# Mutating a minibinder against a YdhG-like protein

The target is a YdhG-like domain-containing protein from Cytophagia: MNRFQPIGFQDLDDLFEFIPDEELQLVKVLRNLVYDCIPEVQEKLSYNVPFFRLKRNICFIWPGSVPWGGTFKGVQFGFIQGHLLSHDGYLETGKRKYVRTKIFKKPQEIEFDKMSALLFEALEIDQKT

The starting design is an 84-residue minibinder: MIKLFKFIDLKSGKDVDKLFYEIVEDVLEENPDFTEEEYEKVMEEEGKKYVKKSSSYKNEDLYYFLIDFGPFMLEYYLKQREEQ

Folding the sequences together gives this model.
Amino acid sequence: MNRFQPIGFQDLDDLFEFIPDEELQLVKVLRNLVYDCIPEVQEKLSYNVPFFRLKRNICFIWPGSVPWGGTFKGVQFGFIQGHLLSHDGYLETGKRKYVRTKIFKKPQEIEFDKMSALLFEALEIDQKT
Amino acid sequence: MIKLFKFIDLKSGKDVDKLFYEIVEDVLEENPDFTEEEYEKVMEEEGKKYVKKSSSYKNEDLYYFLIDFGPFMLEYYLKQREEQ
Repeated sequence: MNRFQPIGFQDLDDLFEFIPDEELQLVKVLRNLVYDCIPEVQEKLSYNVPFFRLKRNICFIWPGSVPWGGTFKGVQFGFIQGHLLSHDGYLETGKRKYVRTKIFKKPQEIEFDKMSALLFEALEIDQKT
Repeated sequence: MIKLFKFIDLKSGKDVDKLFYEIVEDVLEENPDFTEEEYEKVMEEEGKKYVKKSSSYKNEDLYYFLIDFGPFMLEYYLKQREEQ
């Protein structure tokens, strides 16, 4: 067993079986949103959670039940180069230098227009660097 | 401090996610008094140099992760040790 992070998922099915249903519902909705905005995105399980990349990592979905994402209830959506986004306070900074996040507890909290705009901006940032 | 980046350099061509667990564990075992503040300083000073020397996007992705999630990893590890 890994002493530092006591879980080790081999694939997305392992993650889906591990997290509670309320987190799973959010993960699935957020995954669909990412693919709707960036159909060519490559998804990989990194640090036991979904990361989405083209040139670099663009965003991630971190269920609160998986360690290292911080202490919170729900599911955290993060933008790797979030410091470059025009989010007007919608995203949280916390102690982070680059990553900006939003925590969702219910699917109804997801503002799809705002999230889509941020995803398109994050795509542009990845491509120009 | 040097051990962290020397270890990463030796492993950079492999599965970075799996190697990440091993690297952080080894650093904390060898440096039990290592703090979040020291971690941030190391990443700012040496981490950027490591990324600049590498043409690999995997190393860049690792740098971004270590900068923003490293403090949470340390906090989690230290809390686990206190509870033992």

The target site combines aromatic residues, including Phe4, Tyr47, Trp62, Trp68 and Tyr98, with basic ones such as Arg3, Arg53, Arg56 and Lys97. The binder's helix 3 supplies most contacts, helix 1 meets the target's N-terminal loop, and helix 2 reaches target Lys97.

All structures and binding effects here are model predictions, and experiments might show otherwise. Each candidate is made from, and compared with, the best design so far, called the incumbent.

## Candidate 1: D68N

D68N, in helix 3, lowers predicted affinity. Binder Asp68 hydrogen-bonds to the backbone of target Lys97, Tyr98 and Val99. A carboxylate can accept bonds from successive backbone NH groups, whereas asparagine loses the charge and replaces an acceptor with a donor. That probably suits this loop less well, although the variant cannot be placed reliably. Asp68 stays.

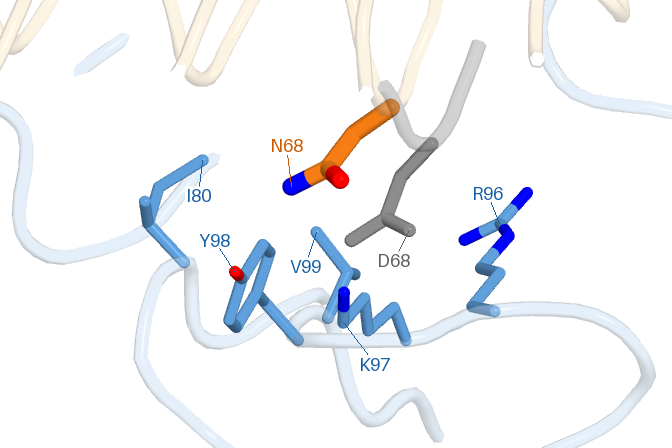
D68N is overlaid on the earlier pose near target Lys97, Tyr98 and Val99, with the old side chain gray, the new one orange and target residues blue. Each close-up shows one of several predicted models, with close polar atoms joined by dashes; the text counts only contacts that most of the models share.

## Candidate 2: M73A

With M73A, in helix 3, predicted affinity is about the same. Alanine still touches target Trp68, as methionine does, suggesting that the longer side chain adds little in this setting. The starting design remains the incumbent.

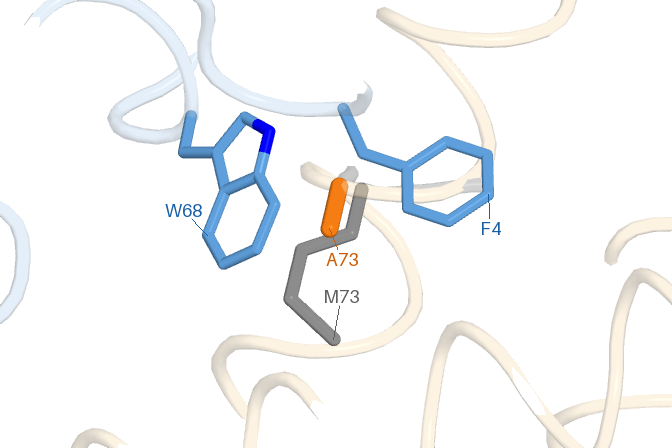
M73A is shown beside target Phe4 and Trp68.

## Candidate 3: Y21Q

The calculation is indifferent to Y21Q, in helix 1. Binder Tyr21 lies against target Asn2, Gln5 and Trp68 and hydrogen-bonds to Gln5. Glutamine keeps that bond and the Trp68 contact and adds a bond to Asn2, which may offset losing the ring. The mutation is not adopted.

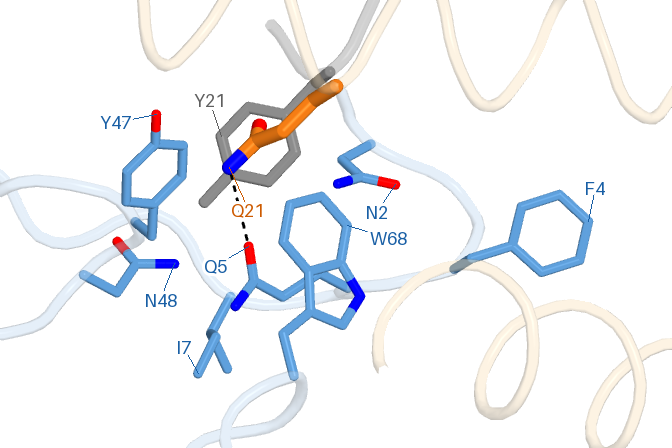
Y21Q appears among target residues including Asn2, Gln5 and Trp68.

## Candidate 4: E44P+F65M+F72M

Predicted affinity is higher with E44P+F65M+F72M. In helix 2, Pro44 gives up a salt bridge to target Lys97 and only grazes it. In helix 3, Met65 keeps target Tyr47 and Trp68 while exchanging Trp62 for Phe51, and Met72 keeps target Trp68 but loses Gly70 and Arg96.

Elsewhere, binder Tyr21 gains a hydrogen bond to target Trp68, binder Phe69 gains contact with target Trp68 and Val99, and binder Tyr64 loses its bond to target Gln81. Flexible methionines may let neighboring rings settle better, but no single mutation can be credited. All three are carried forward.

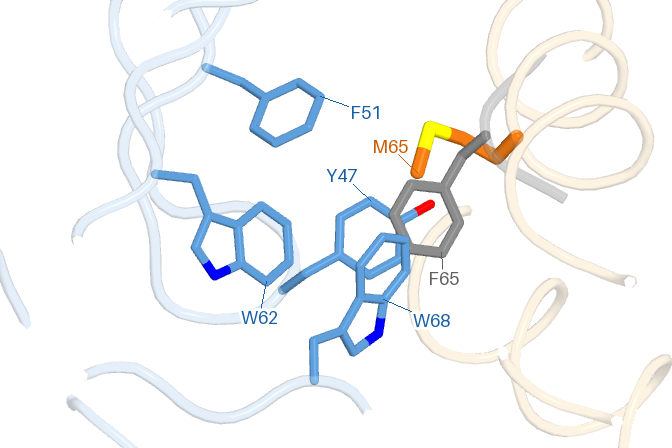
F65M is shown with target Tyr47, Phe51, Trp62 and Trp68.

## Candidate 5: E60G+Y64A

E60G+Y64A, in helix 3, is strongly disfavored by the calculation. In the incumbent, Glu60 forms a salt bridge with target Arg56, and Tyr64 covers target Ile80, Gln81 and Tyr98. The variant has no dependable pose, but alanine could hardly span that surface, and glycine both removes a charge and tends to destabilize helices. Neither is kept.

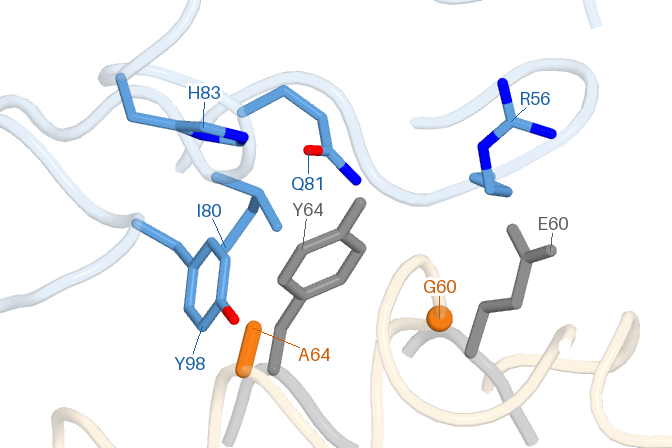
Y64A and E60G are drawn with target Arg56, Ile80, Gln81 and Tyr98.

## Candidate 6: D68T+F69D

Predicted affinity is far lower for D68T+F69D, also in helix 3. Threonine removes the carboxylate that binds the backbone of target Lys97 to Val99. Aspartate puts a charge where binder Phe69 meets target Trp68, Arg96 and Val99. Lost hydrogen bonds and a charge in largely nonpolar surroundings are plausible causes, though the variant's placement is uncertain. The incumbent stands.

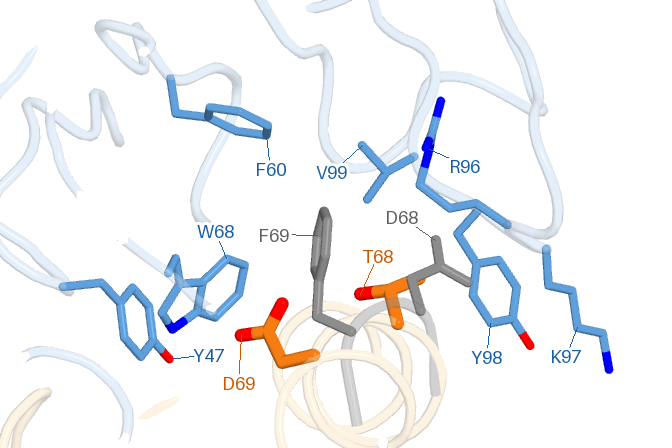
D68T+F69D is overlaid on the earlier pose near target Trp68 and Arg96 to Val99.

## Candidate 7: Y77L

The calculation favors Y77L, toward the end of helix 3. Tyrosine rests against target Arg3 and Phe4, whereas leucine only brushes Arg3. Neighboring binder Tyr76 gains a hydrogen bond to the Arg3 backbone, while binder Val24 loses contact with Phe4 and binder Glu25 loses its salt bridge to Arg3. A smaller residue may let the target's loop resettle, but these mixed changes do not clearly explain the gain. Leu77 joins the incumbent.

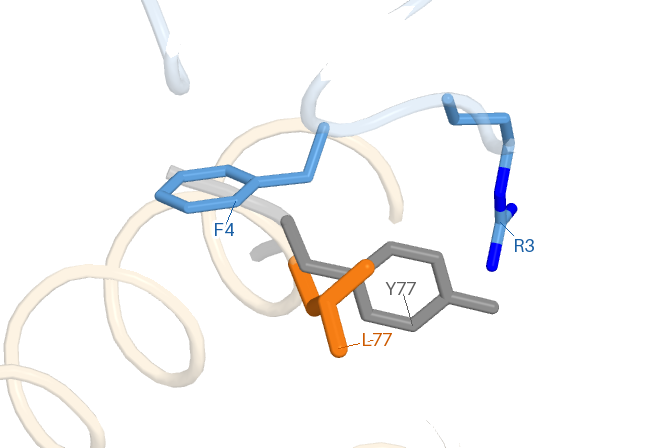
Y77L is shown next to target Arg3 and Phe4.

## Candidate 8: Y21N+E25Q+Y63Q

Y21N+E25Q+Y63Q gives much lower predicted affinity, and no trustworthy pose emerges. In the incumbent, Tyr21 touches target Asn2, Phe4, Tyr47 and Trp68 and hydrogen-bonds to Gln5 and Trp68. Binder Tyr63, in helix 3, meets target Tyr98, while binder Glu25, in helix 1, has no persistent partner. Replacing both rings with small amides probably sacrifices packing, though the effects cannot be separated. The candidate is dropped.

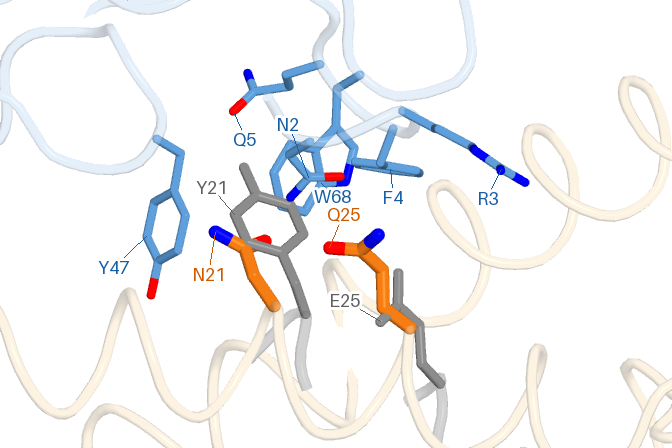
Y21N and E25Q appear with target Asn2 to Gln5, Tyr47 and Trp68.

## Candidate 9: D17E+K58Y

D17E+K58Y raises predicted affinity. In helix 1, the longer Glu17 trades a hydrogen bond to target Ser46 for one to the backbone of target Tyr47. In helix 3, Tyr58 lies against target Arg53, which lysine scarcely reaches. An aromatic ring should suit arginine better than another positive charge does.

Binder Phe69 also exchanges target Arg96 for Trp62, binder Met72 gains target Gly69, and binder Met65 loses target Trp68. The backbone bond made by binder Tyr76 moves from target Arg3 to Phe4. Either mutation could drive the gain, and both are retained.

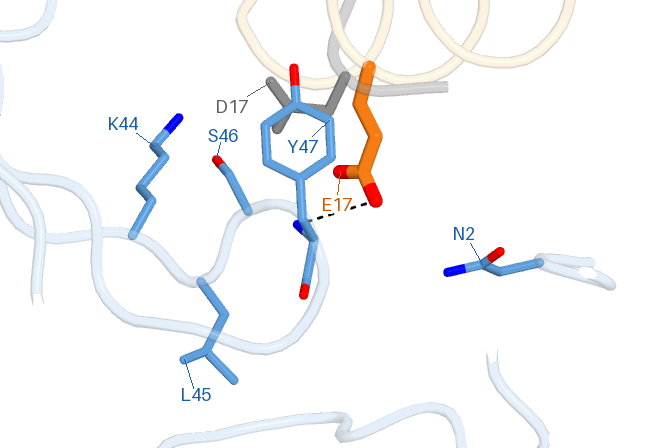
D17E is shown near target Ser46 and Tyr47.

## Candidate 10: E17V+F69L

The calculation heavily disfavors E17V+F69L. Val17 still touches target Ser46 and Tyr47, but its side chain cannot hydrogen-bond. Binder Phe69 sits among target Phe60, Trp62, Trp68, Ile80 and Val99, whereas Leu69 makes no lasting contact. Binder Tyr21 and Met72 also lose interactions with target Trp68. This pocket may need a ring's size and shape as well as hydrophobicity, although E17V could share the blame. Both are discarded.

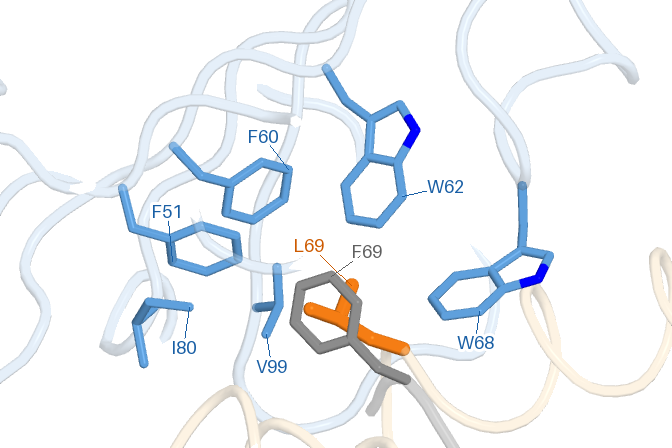
F69L is drawn among target Phe51, Phe60, Trp62, Trp68, Ile80 and Val99.

## Candidate 11: E17H+Y63M

With E17H+Y63M, predicted affinity is far lower. His17 touches target Tyr47 but loses the backbone bond and the contact with target Ser46. Met63 does not maintain tyrosine's contact with target Tyr98. Binder Tyr21, Met65 and Phe69 each lose packing against an aromatic partner, suggesting a wider loosening of the interface. The incumbent is unchanged.

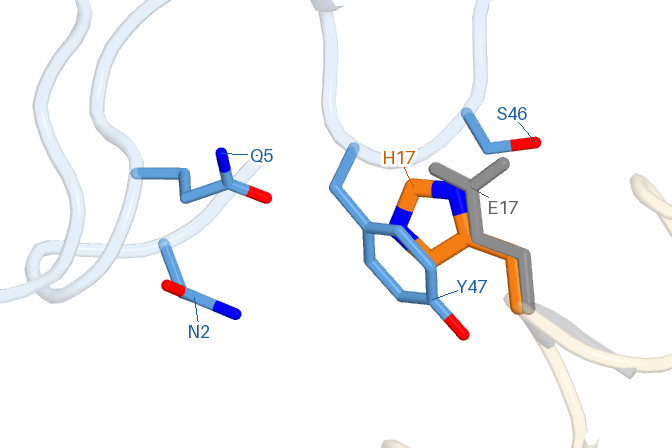
E17H appears beside target Ser46 and Tyr47.

## Candidate 12: V24S+V51L+Y57N

V24S+V51L+Y57N is disfavored by the calculation. Ser24, in helix 1, gains contact with target Phe4, and binder loop position 51 has no stable target contact with either side chain. In helix 3, Asn57 keeps target Arg56 but loses Lys55. Among other shifts, binder Tyr76 loses its bond to target Phe4 and its packing on target Trp68. These losses may outweigh the gains, but the responsible mutation is unclear. None is kept.

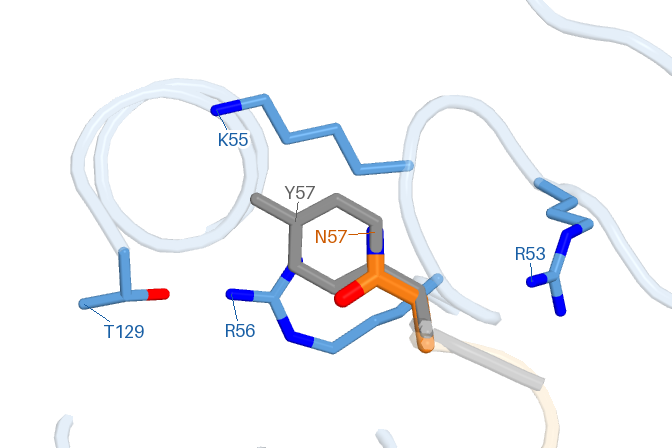
Y57N is shown with target Arg53, Lys55, Arg56 and Thr129.

## Candidate 13: I67V+M73L

Predicted affinity is higher for I67V+M73L, in helix 3. Both positions keep their partners: target Lys97 and Tyr98 for Val67, and target Phe4 and Trp68 for Leu73. Nearby, binder Phe69 gains target Phe51, and binder Tyr76 gains target Pro67. These conservative changes in shape may seat the helix more snugly. The pair passes into the incumbent.

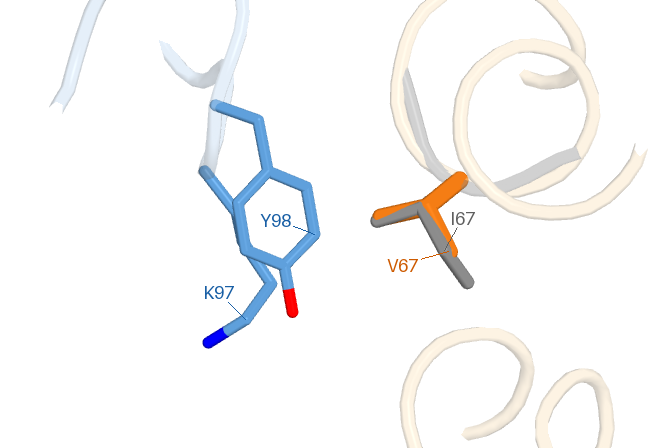
I67V is drawn beside target Lys97 and Tyr98.

## Candidate 14: E25T+E60S

E25T+E60S leaves predicted affinity essentially unchanged. Binder Glu25, which in this incumbent again pairs with target Arg3, becomes a threonine touching only target Phe4. Ser60 gives up the salt bridge to target Arg56. Both bridges appear dispensable, perhaps because water competes for these charges. The incumbent keeps its glutamates.

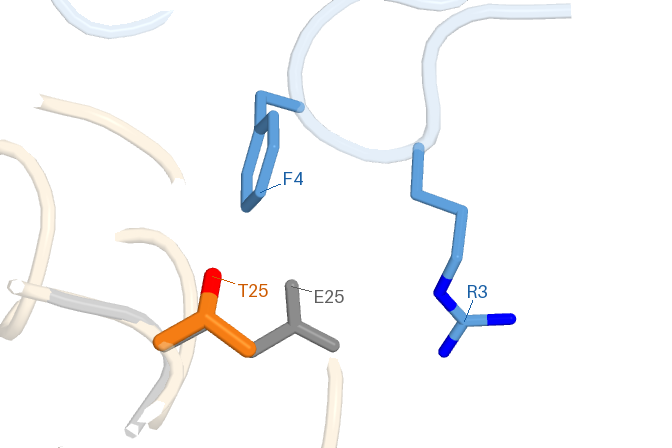
E25T appears next to target Arg3 and Phe4.

## Candidate 15: E29D+P44E+Y57N

The calculation shows no clear preference for or against E29D+P44E+Y57N. Asp29, in helix 1, forms a salt bridge with target Arg3, Glu44 restores one to target Lys97, and binder Glu36 gains one to target Lys95. Asn57 touches target Lys55 and Arg56 and bonds to the Lys55 backbone, so tyrosine there is replaceable in this combination. The added ion pairs bring no net benefit, possibly because of desolvation costs, and the candidate is set aside.

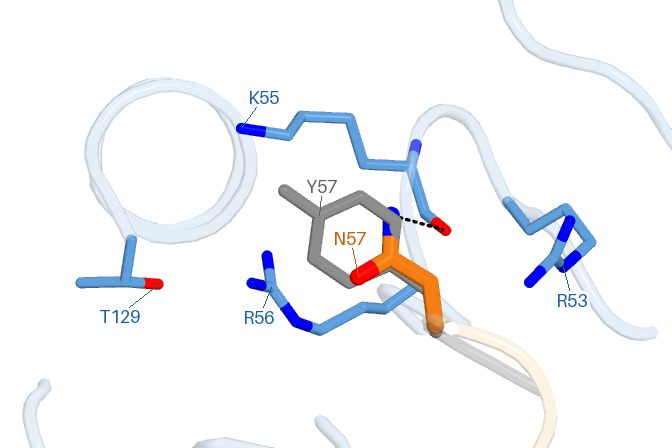
Y57N is drawn near target Lys55 and Arg56.

## Candidate 16: G13D+E60I

Predicted affinity holds about level with G13D+E60I. In helix 1, Asp13 forms salt bridges to target Lys44 and Arg53, where glycine has no regular contact. Ile60 loses the bridge to target Arg56. The effects may cancel, or both may be small. Tolerance of serine and isoleucine at binder position 60 suggests that candidate 5 suffers from losing Tyr64, or from glycine itself. Neither mutation is adopted.

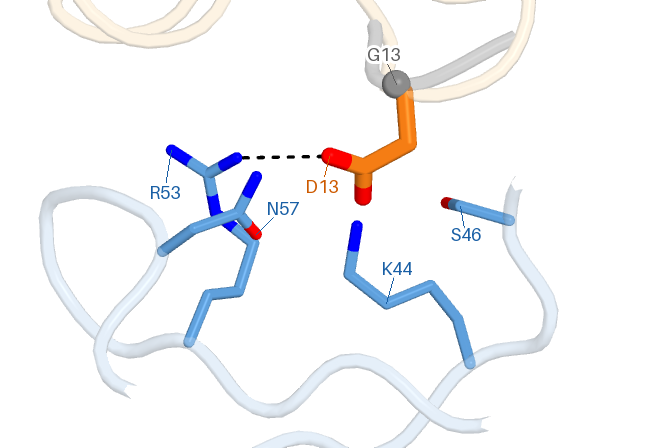
G13D is shown with target Lys44, Ser46, Arg53 and Asn57.

## The final design

Candidate 13 is the best overall, with far higher predicted affinity than the start. It carries D17E+E44P+K58Y+F65M+I67V+F72M+M73L+Y77L.

Its sequence is: MIKLFKFIDLKSGKDVEKLFYEIVEDVLEENPDFTEEEYEKVMPEEGKKYVKKSSSYYNEDLYYMLVDFGPMLLEYLLKQREEQ

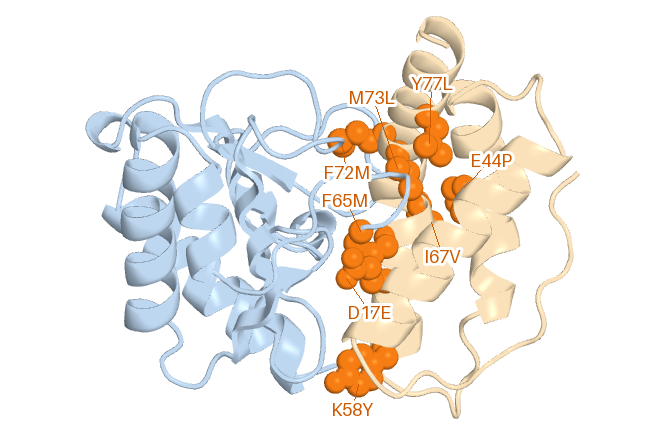
The final complex has the target in pale blue and the binder in pale orange, with side chains that differ from the start as orange spheres.

## What this target wants from a binder

The predictions favor a helix that combines backbone recognition with aromatic packing. Binder Asp68 offers a carboxylate to the backbone of target Lys97 to Val99, and even asparagine is disfavored there. Binder Phe69 fills the pocket around target Trp62, while binder Tyr63 and Tyr64 contact target Tyr98. The evidence for these rings comes from combined mutations.

Around that core, the calculation favors aliphatic binder residues: Met65, Val67, Met72, Leu73 and Leu77, of which only Leu77 is tested alone. It also favors Glu17, bonding to the backbone of target Tyr47, together with Tyr58 against target Arg53. Binder position 21 accepts tyrosine or glutamine in the starting design, both able to hydrogen-bond and reach target Trp68.

The predictions argue against shrinking or charging binder Phe69, removing the rings at 63 and 64, or giving up the hydrogen bond at 17. Adding or removing peripheral salt bridges, in the combinations tried, offers little expected gain by itself.